# Mutating an antibody Fv against a RiboL-PSP-HEPN domain

The target is a bacterial RiboL-PSP-HEPN domain-containing protein.

Target sequence: MANQVKFRFYEEILSESQASVFNGNLRRAVLELAIACELATKQSFFGEASRAGLAFEYLEDKGRVNVKVLDLITGVAVQVIGQSFKDFDKNAYIDIDHLFRCRNKVAHRGEPKFKDDTGKEYEISEEILQRWWDSAEKLFRWLDSF

Starting Fv, with the heavy chain (HC) and light chain (LC) each numbered sequentially: VH: QVQLQESGPGLVAPSQSLSITCTVSGFSLTSHVVNWVRQPPGKGLEWLGMINPFGATGYNSALKSRLSISKDNSKSQVFLKMNSLHTDDTARYYCARIDSVALDYWGQGTTLTVSS VL: DIVLTQSPASLSASVGETVTITCRASGNIFSQLAWYQQKQGKSPQLLVYSASKLGDGVPSRFSGSGSGTQYSLKINSLQPEDFGSYYCQHLSILTSTFGGGTKLEIK

Structure prediction before any mutation:
Amino acid sequence: MANQVKFRFYEEILSESQASVFNGNLRRAVLELAIACELATKQSFFGEASRAGLAFEYLEDKGRVNVKVLDLITGVAVQVIGQSFKDFDKNAYIDIDHLFRCRNKVAHRGEPKFKDDTGKEYEISEEILQRWWDSAEKLFRWLDSF
Amino acid sequence: QVQLQESGPGLVAPSQSLSITCTVSGFSLTSHVVNWVRQPPGKGLEWLGMINPFGATGYNSALKSRLSISKDNSKSQVFLKMNSLHTDDTARYYCARIDSVALDYWGQGTTLTVSS
Amino acid sequence: DIVLTQSPASLSASVGETVTITCRASGNIFSQLAWYQQKQGKSPQLLVYSASKLGDGVPSRFSGSGSGTQYSLKINSLQPEDFGSYYCQHLSILTSTFGGGTKLEIK
């Protein structure tokens, strides 16, 4: 009951992102997909009291005051559940990282672009969003596995 | 009023190519995604592919090597092309529009028979 | 690729009965599921989108539910016009698939 309600909320945002792609609004689609990933991740680590305590303890030890999705699915996840998402699926992790880089470019400059680790810049497309969508689904399934 | 109408050859020999046209009215191809779906006689719906407002396409993975979807925005027309036809391609072919996240308007369909 | 399995493949029921049709996905589809009704000789018509939201003009006796890999369409108090075939569909950004369909016949 409670878990079903929580998953449905981020699924509503995910549906909004899909509709934004179909309407050709890729900037909005990126923002919405990133929000869906953030909601699902934070709910998994902070919506259950035993995990929430461990996650906060780790973040305090690292001196971090902002809760970032990439920190939750790597260092915090190792502390809380013994496995990082990066170790689970490196390619999906890279896609999530690129999604959040693009979200930041959209938010700060209005530009639907991102750079990879070599500094090469890419412009968002429906094909890239489909890949990020597939990787977000892997993230959600991984979050459901513990 | 939103409307989609398919037109095609009706009868085609095996190994030949199919070309079906979807003519739309009441909306712009620059604002909505259009899908192609087929239904063999007495069988279920099978998704074939889609084309978005910017011309990006997606295809059913089992049929991808034989399918091509294109459009002409100024004529309000979407085109489905399928190569290397065989009798299993006999079906009613529909075009349909996405609104939000579902197919809200469908054409009446056009029947294709593949027979020697 | 996501595979959708509908059950039952066919169903007989009487006017006034309540029926439930199910659609199971081979992987989590996050409520990205639509239901369509197709009457004999007609084009499909949208009933439900996003798993549980009714399309415009769809009677309230239809309802969709489910999450994850399990989804259902419920039809309360069947009317004569409800007999026909029902299909679930998963629609992603550049891909889609339909369930195999459920034929609803008068008993």
């Amino acid at each position: 009951m409670a878990n079903q309600v929580k998953f449905r909320f981020y699924e509503e945002i995910l549906s909004e992102s899909q509709a934004s792609v179909f309407n050709g609004n890729l900037r909005r689609a990126v923002l919405e997909l990133a929000i869906a990933c953030e909601l699902a991740t934070k709910q998994s680590f902070f919506g259950e009291a035993s995990r929430a305590g461990l996650a906060f303890e780790y973040l305090e030890d690292k001196g971090r005051v902002n809760v970032k999705v990439l920190d939750l699915i790597t260092g915090v996840a190792v502390q809380v559940i013994g496995q990082s998402f990066k170790d689970f699926d490196k390619n999906a992790y890279i896609d999530i990282d690129h999604l959040f880089r693009c979200r930041n470019k959209v938010a700060h400059r209005g530009e639907p672009k991102f750079k990879d680790d070599t500094g090469k810049e890419y412009e968002i497309s429906e094909e890239i969003l489909q890949r990020w969508w597939d990787s977000a689904e892997k993230l959600f399934r991984w979050l459901d596995s513990f | 009023q939103v409307q989609l109408q398919e037109s095609g050859p009706g009868l085609v020999a095996p190994s030949q190519s199919l070309s079906i046209t979807c003519t739309v009215s009441g909306f712009s191809l620059t604002s909505h995604v259009v899908n192609w779906v087929r239904q063999p006689p007495g069988k279920g719906l099978e998704w074939l592919g889609m084309i978005n407002p910017f011309g990006a396409t997606g295809y059913n993975s089992a049929l991808k090597s034989r399918l091509s979807i294109s459009k002409d925005n100024s004529k309000s027309q979407v085109f489905l092309k399928m190569n290397s036809l065989h009798t299993d391609d006999t079906a009613r072919y529909y075009c349909a529009r996405i609104d939000s996240v579902a197919l809200d308007y469908w054409g009446q369909g056009t029947t294709l028979t593949v027979s020697s | 690729d996501i595979v959708l399995t509908q059950s039952p493949a066919s169903l007989s029921a009487s006017v006034g009965e309540t029926v439930t049709i199910t659609c199971r996905a081979s992987g989590n589809i996050f409520s990205q599921l639509a239901w369509y009704q197709q009457k004999q000789g007609k084009s499909p018509q949208l009933l439900v989108y996003s798993a549980s939201k009714l399309g415009d003009g769809v009677p309230s006796r239809f309802s969709g539910s489910g999450s994850g890999t399990q989804y259902s369409l419920k039809i309360n108090s069947l009317q004569p016009e409800d007999f026909g075939s029902y299909y679930c569909q998963h629609l992603s950004i550049l891909t889609s698939t339909f369930g195999g369909g459920t034929k609803l016949e008068i008993k």

All structures and binding outcomes here are computational predictions, and none comes from an experiment.

## Step 1: LC L91R

LC L91, in CDR-L3, lies against target F22 and makes a backbone hydrogen bond with target Q18. Replacing it with arginine is predicted to be strongly deleterious, so the starting design remains the parent. The variant cannot be placed reliably on the target, which leaves its contacts unknown. A long, charged side chain may be hard to accommodate beside the F22 ring.

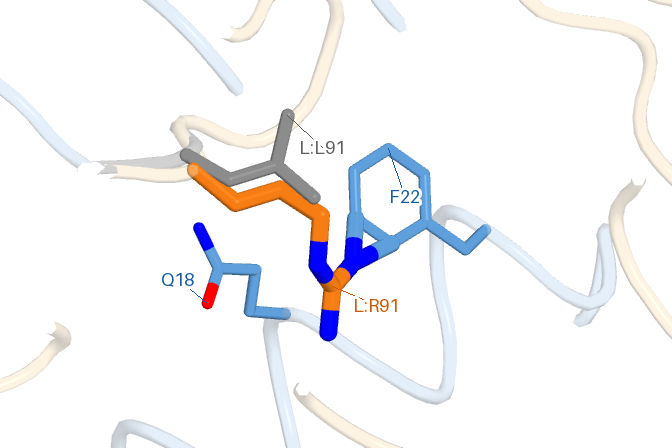
LC L91R, with the old side chain in gray, the new one in orange, and target Q18 and F22 in blue. Each close-up shows one of several predicted models, with close polar atoms joined by dashes; the text goes by what most predictions agree on, which may be fewer bonds.

## Step 2: HC I98L

HC I98, in CDR-H3, also touches target F22. The change to its isomer leucine is predicted to be deleterious and is dropped. No dependable model of the complex emerges. Since both residues are similarly hydrophobic, the position of the branch probably matters for the fit against F22.

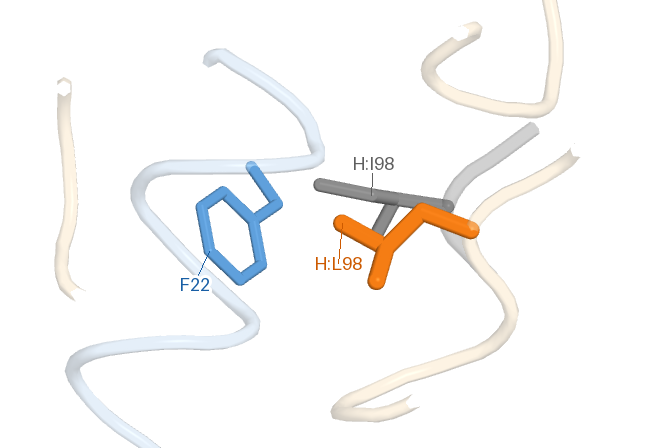
HC I98L beside target F22.

## Step 3: LC I93Y

In CDR-L3, LC I93 contacts target V21, Q130 and W133, with a backbone hydrogen bond to Q130. Tyrosine here is predicted to be deleterious, and isoleucine stays. The variant's binding geometry is uncertain, but a large, rigid ring may not fit among these helical residues.

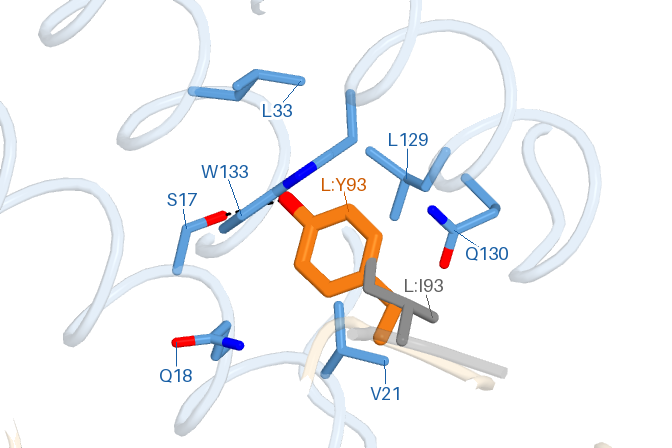
LC I93Y with nearby target residues, including V21, Q130 and W133.

## Step 4: HC F54L

HC F54, in CDR-H2, rests on G24 in a target loop. Mutation to leucine is predicted to be strongly beneficial, and this variant becomes the parent.

Leucine keeps the G24 contact and also reaches target L26. Nearby, HC P53 now meets target F22, and HC A56 meets target E126. A smaller, nonplanar hydrophobic side chain probably lets CDR-H2 settle closer, so the benefit may extend beyond the mutated residue.

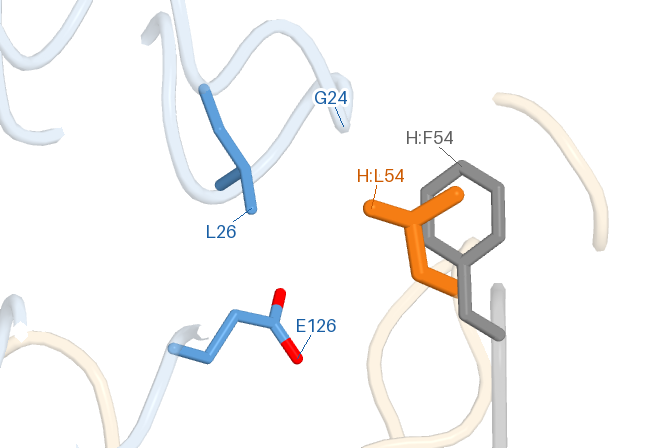
HC F54L with target G24, L26 and E126.

## Step 5: LC I93V

In the new parent, LC I93 touches target Q18, V21, Q130 and W133. Shortening it to valine is predicted to be deleterious, so the parent is unchanged.

Valine retains Q130 and W133 but loses Q18 and V21. It gains a backbone hydrogen bond to Q130, while LC S92 bonds to the same residue and LC Q32 contacts target W133. These gains apparently do not repay the lost packing. With tyrosine also disfavored, the site seems to select for isoleucine's size and shape.

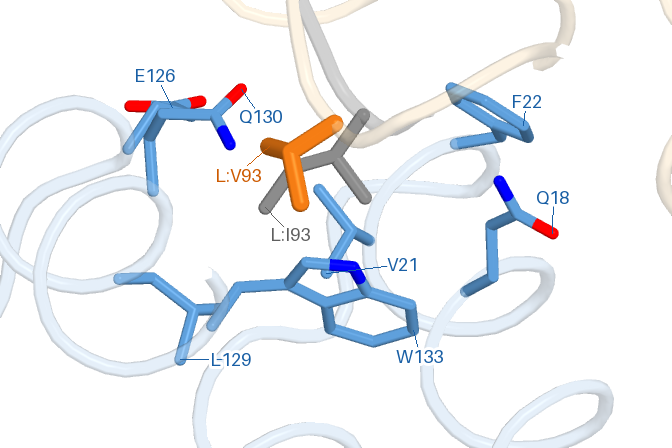
LC I93V among target residues including Q18, V21, Q130 and W133.

## Step 6: LC L91R with HC L54 present

Arginine again replaces LC L91, which still contacts target F22 and forms a backbone hydrogen bond with target Q18. The prediction is once more strongly deleterious, and leucine is retained. As before, the variant has no trustworthy placement. The change in CDR-H2 does not appear to relieve the likely problem of length or charge.

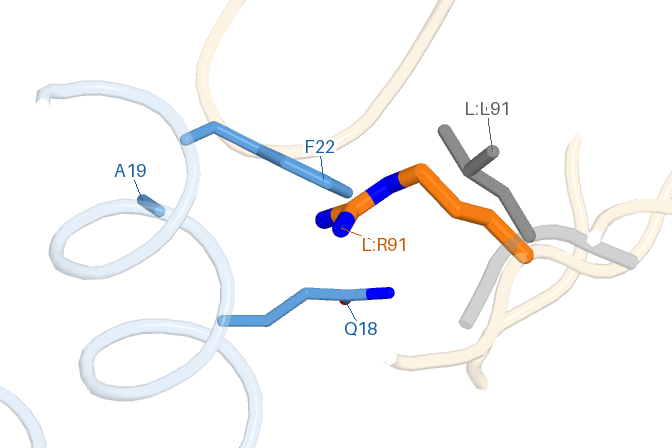
LC L91R superimposed on the parent's pose, with target Q18, A19 and F22.

## Step 7: HC S100T

HC S100, in CDR-H3, only grazes target A19 and F22. Threonine, which adds a methyl group, is predicted to be beneficial and is carried forward.

Its own contact remains just as faint, and the gains appear elsewhere. HC V101 meets target F22, while LC Q32 lies against target W133 and hydrogen bonds to target E137. The effect is probably indirect: a β-branched residue may restrict CDR-H3 to a shape that seats both chains better.

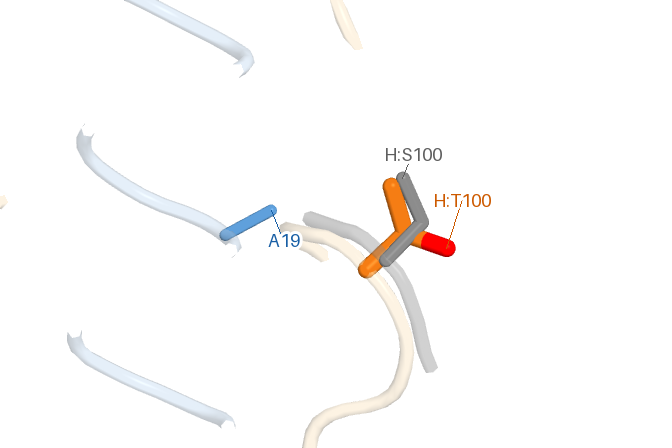
HC S100T near target A19.

## Step 8: HC H32L

HC H32, in CDR-H1, makes only marginal contact with target F22. Substituting leucine is predicted to be deleterious, and the parent keeps histidine.

Leucine merely brushes target F22 and N23. Elsewhere, HC N52 trades packing for a hydrogen bond with target E126, and LC N28 gains a hydrogen bond to target D144. HC P53 loses target G24, and HC A56 loses its backbone bond to E126. Histidine may help support neighboring CDR-H2, although these mixed changes give no clear explanation.

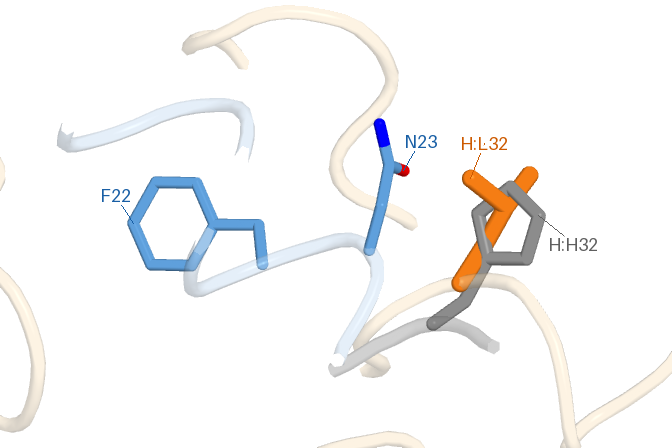
HC H32L with target F22 and N23.

## Step 9: HC N52T

HC N52, in CDR-H2, sits against target E126. A threonine at this position is predicted to be beneficial, and the mutation joins the parent.

Threonine both packs against E126 and hydrogen bonds to it. HC L54 gains contact with target G24 and LC L94 with E126, while HC P53 loses G24 and HC A56 loses its backbone bond to E126. A compact side chain whose hydroxyl can donate to a carboxylate plausibly suits this spot. The same two losses occur in step 8, so they alone do not decide the outcome.

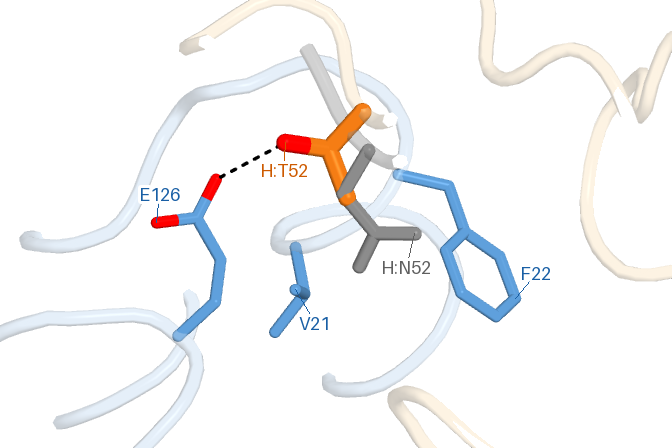
HC N52T with target V21, F22 and E126.

## Step 10: LC T95V

LC T95, in CDR-L3, scarcely reaches target Q130. Exchanging it for the similarly shaped valine is predicted to be neutral, and the mutation is not kept. Valine is just as peripheral, which suggests that the threonine hydroxyl contributes little to the interface.

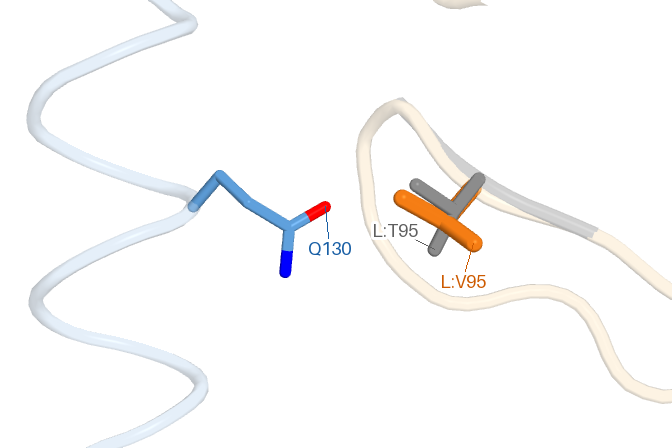
LC T95V near target Q130.

## Step 11: LC Q32Y

LC Q32, in CDR-L1, contacts target W133 and hydrogen bonds to target E137. Introducing tyrosine is predicted to be strongly deleterious, so glutamine remains.

The ring keeps W133 and reaches target L14 and S15, but the E137 bond disappears. Also lost are the contact of LC F30 with target R141, the hydrogen bond from LC S50 to target S15, and the salt bridge between LC K53 and target E12. The extra bulk probably displaces the light chain, gaining local packing at the expense of the surrounding polar interactions.

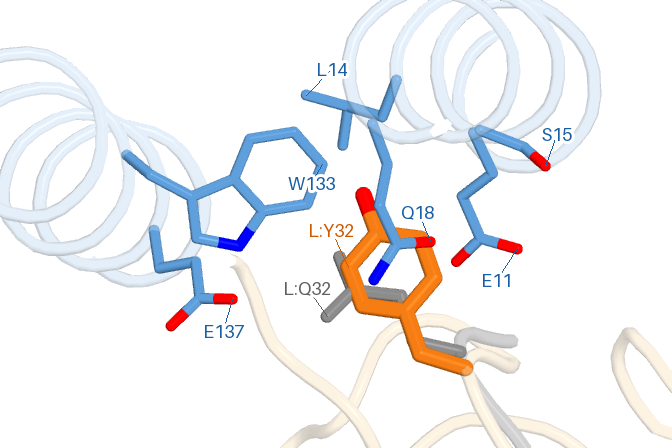
LC Q32Y with target residues including L14, S15, W133 and E137.

## Step 12: LC S31G

LC S31, also in CDR-L1, hydrogen bonds to target E11. Removing its side chain by mutation to glycine is predicted to be neutral, and the parent stands. Glycine loses the bond and hardly contacts E11. The bond may be worth little because water can satisfy both partners about as well.

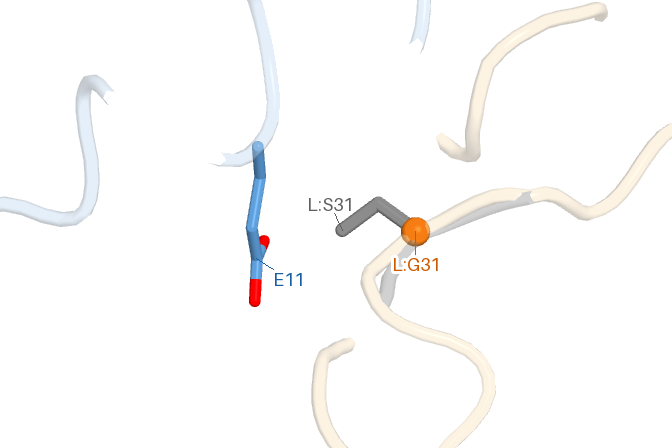
LC S31G beside target E11.

## Step 13: LC L91Q

Glutamine now replaces LC L91, the residue that touches target F22 and has a backbone hydrogen bond with target Q18. The predicted effect is neutral, so leucine stays in the parent. Glutamine preserves both interactions. This position therefore tolerates a polar residue, and arginine's penalty more likely comes from its charge or greater length.

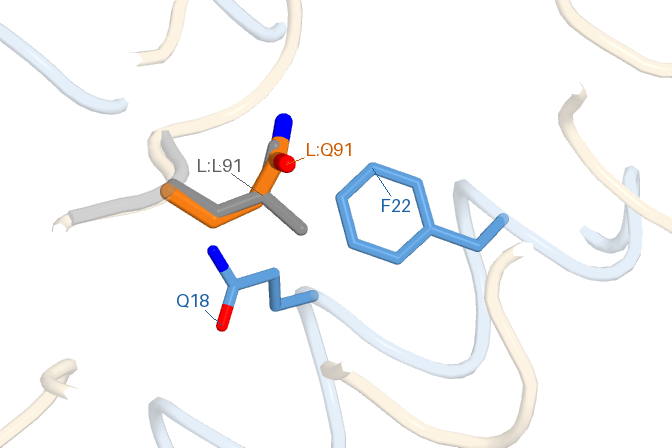
LC L91Q with target Q18 and F22.

## Step 14: HC P53I

HC P53, in CDR-H2, leans on target F22. Changing it to isoleucine is predicted to be neutral, and the mutation is not adopted. Isoleucine contacts target N23 and G24 instead of F22, and the exchange appears to be roughly even.

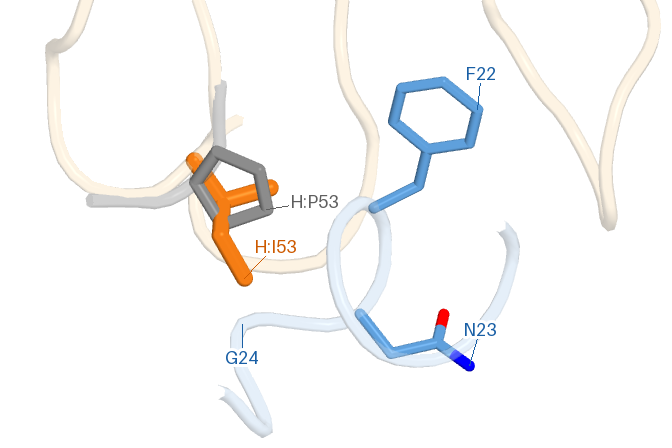
HC P53I with target F22, N23 and G24.

## The design with HC N52T, F54L and S100T

The best design is the parent formed in step 9, carrying HC N52T, F54L and S100T with an unchanged light chain. Together, these mutations are predicted to be strongly beneficial relative to the start.

Final sequence: VH: QVQLQESGPGLVAPSQSLSITCTVSGFSLTSHVVNWVRQPPGKGLEWLGMITPLGATGYNSALKSRLSISKDNSKSQVFLKMNSLHTDDTARYYCARIDTVALDYWGQGTTLTVSS VL: DIVLTQSPASLSASVGETVTITCRASGNIFSQLAWYQQKQGKSPQLLVYSASKLGDGVPSRFSGSGSGTQYSLKINSLQPEDFGSYYCQHLSILTSTFGGGTKLEIK

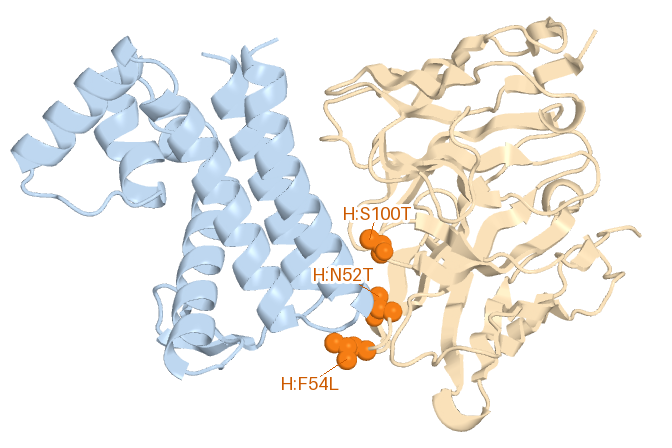
The final complex, with the target in pale blue, the binder in pale orange, and side chains that differ from the start as orange spheres.

## What this target wants from a binder

The predictions favor uncharged, well-fitted side chains around target F22, supplied by HC V33, P53 and I98 and by LC L91. Isoleucine is preferred over leucine at HC 98, whereas LC 91 accepts glutamine and HC 53 accepts isoleucine. At LC 93, isoleucine spans target Q18, V21, Q130 and W133 and fares better than valine or tyrosine.

In the heavy-chain loops, the models favor leucine at HC 54 against target G24 and L26, and threonine at HC 52 to bond with target E126. Threonine at HC 100 and histidine at HC 32 are also preferred, despite little direct contact.

Along the target helices, LC F30 provides broad aromatic packing. Glutamine is favored at LC 32, where it bonds to target E137 and is compatible with the links from LC S50 and K53 to target S15 and E12. The hydroxyls at LC 31 and 95 each appear dispensable.

The predictions argue most strongly against arginine at LC 91, tyrosine at LC 32 and phenylalanine at HC 54, all positions where a smaller, uncharged side chain is expected to bind better.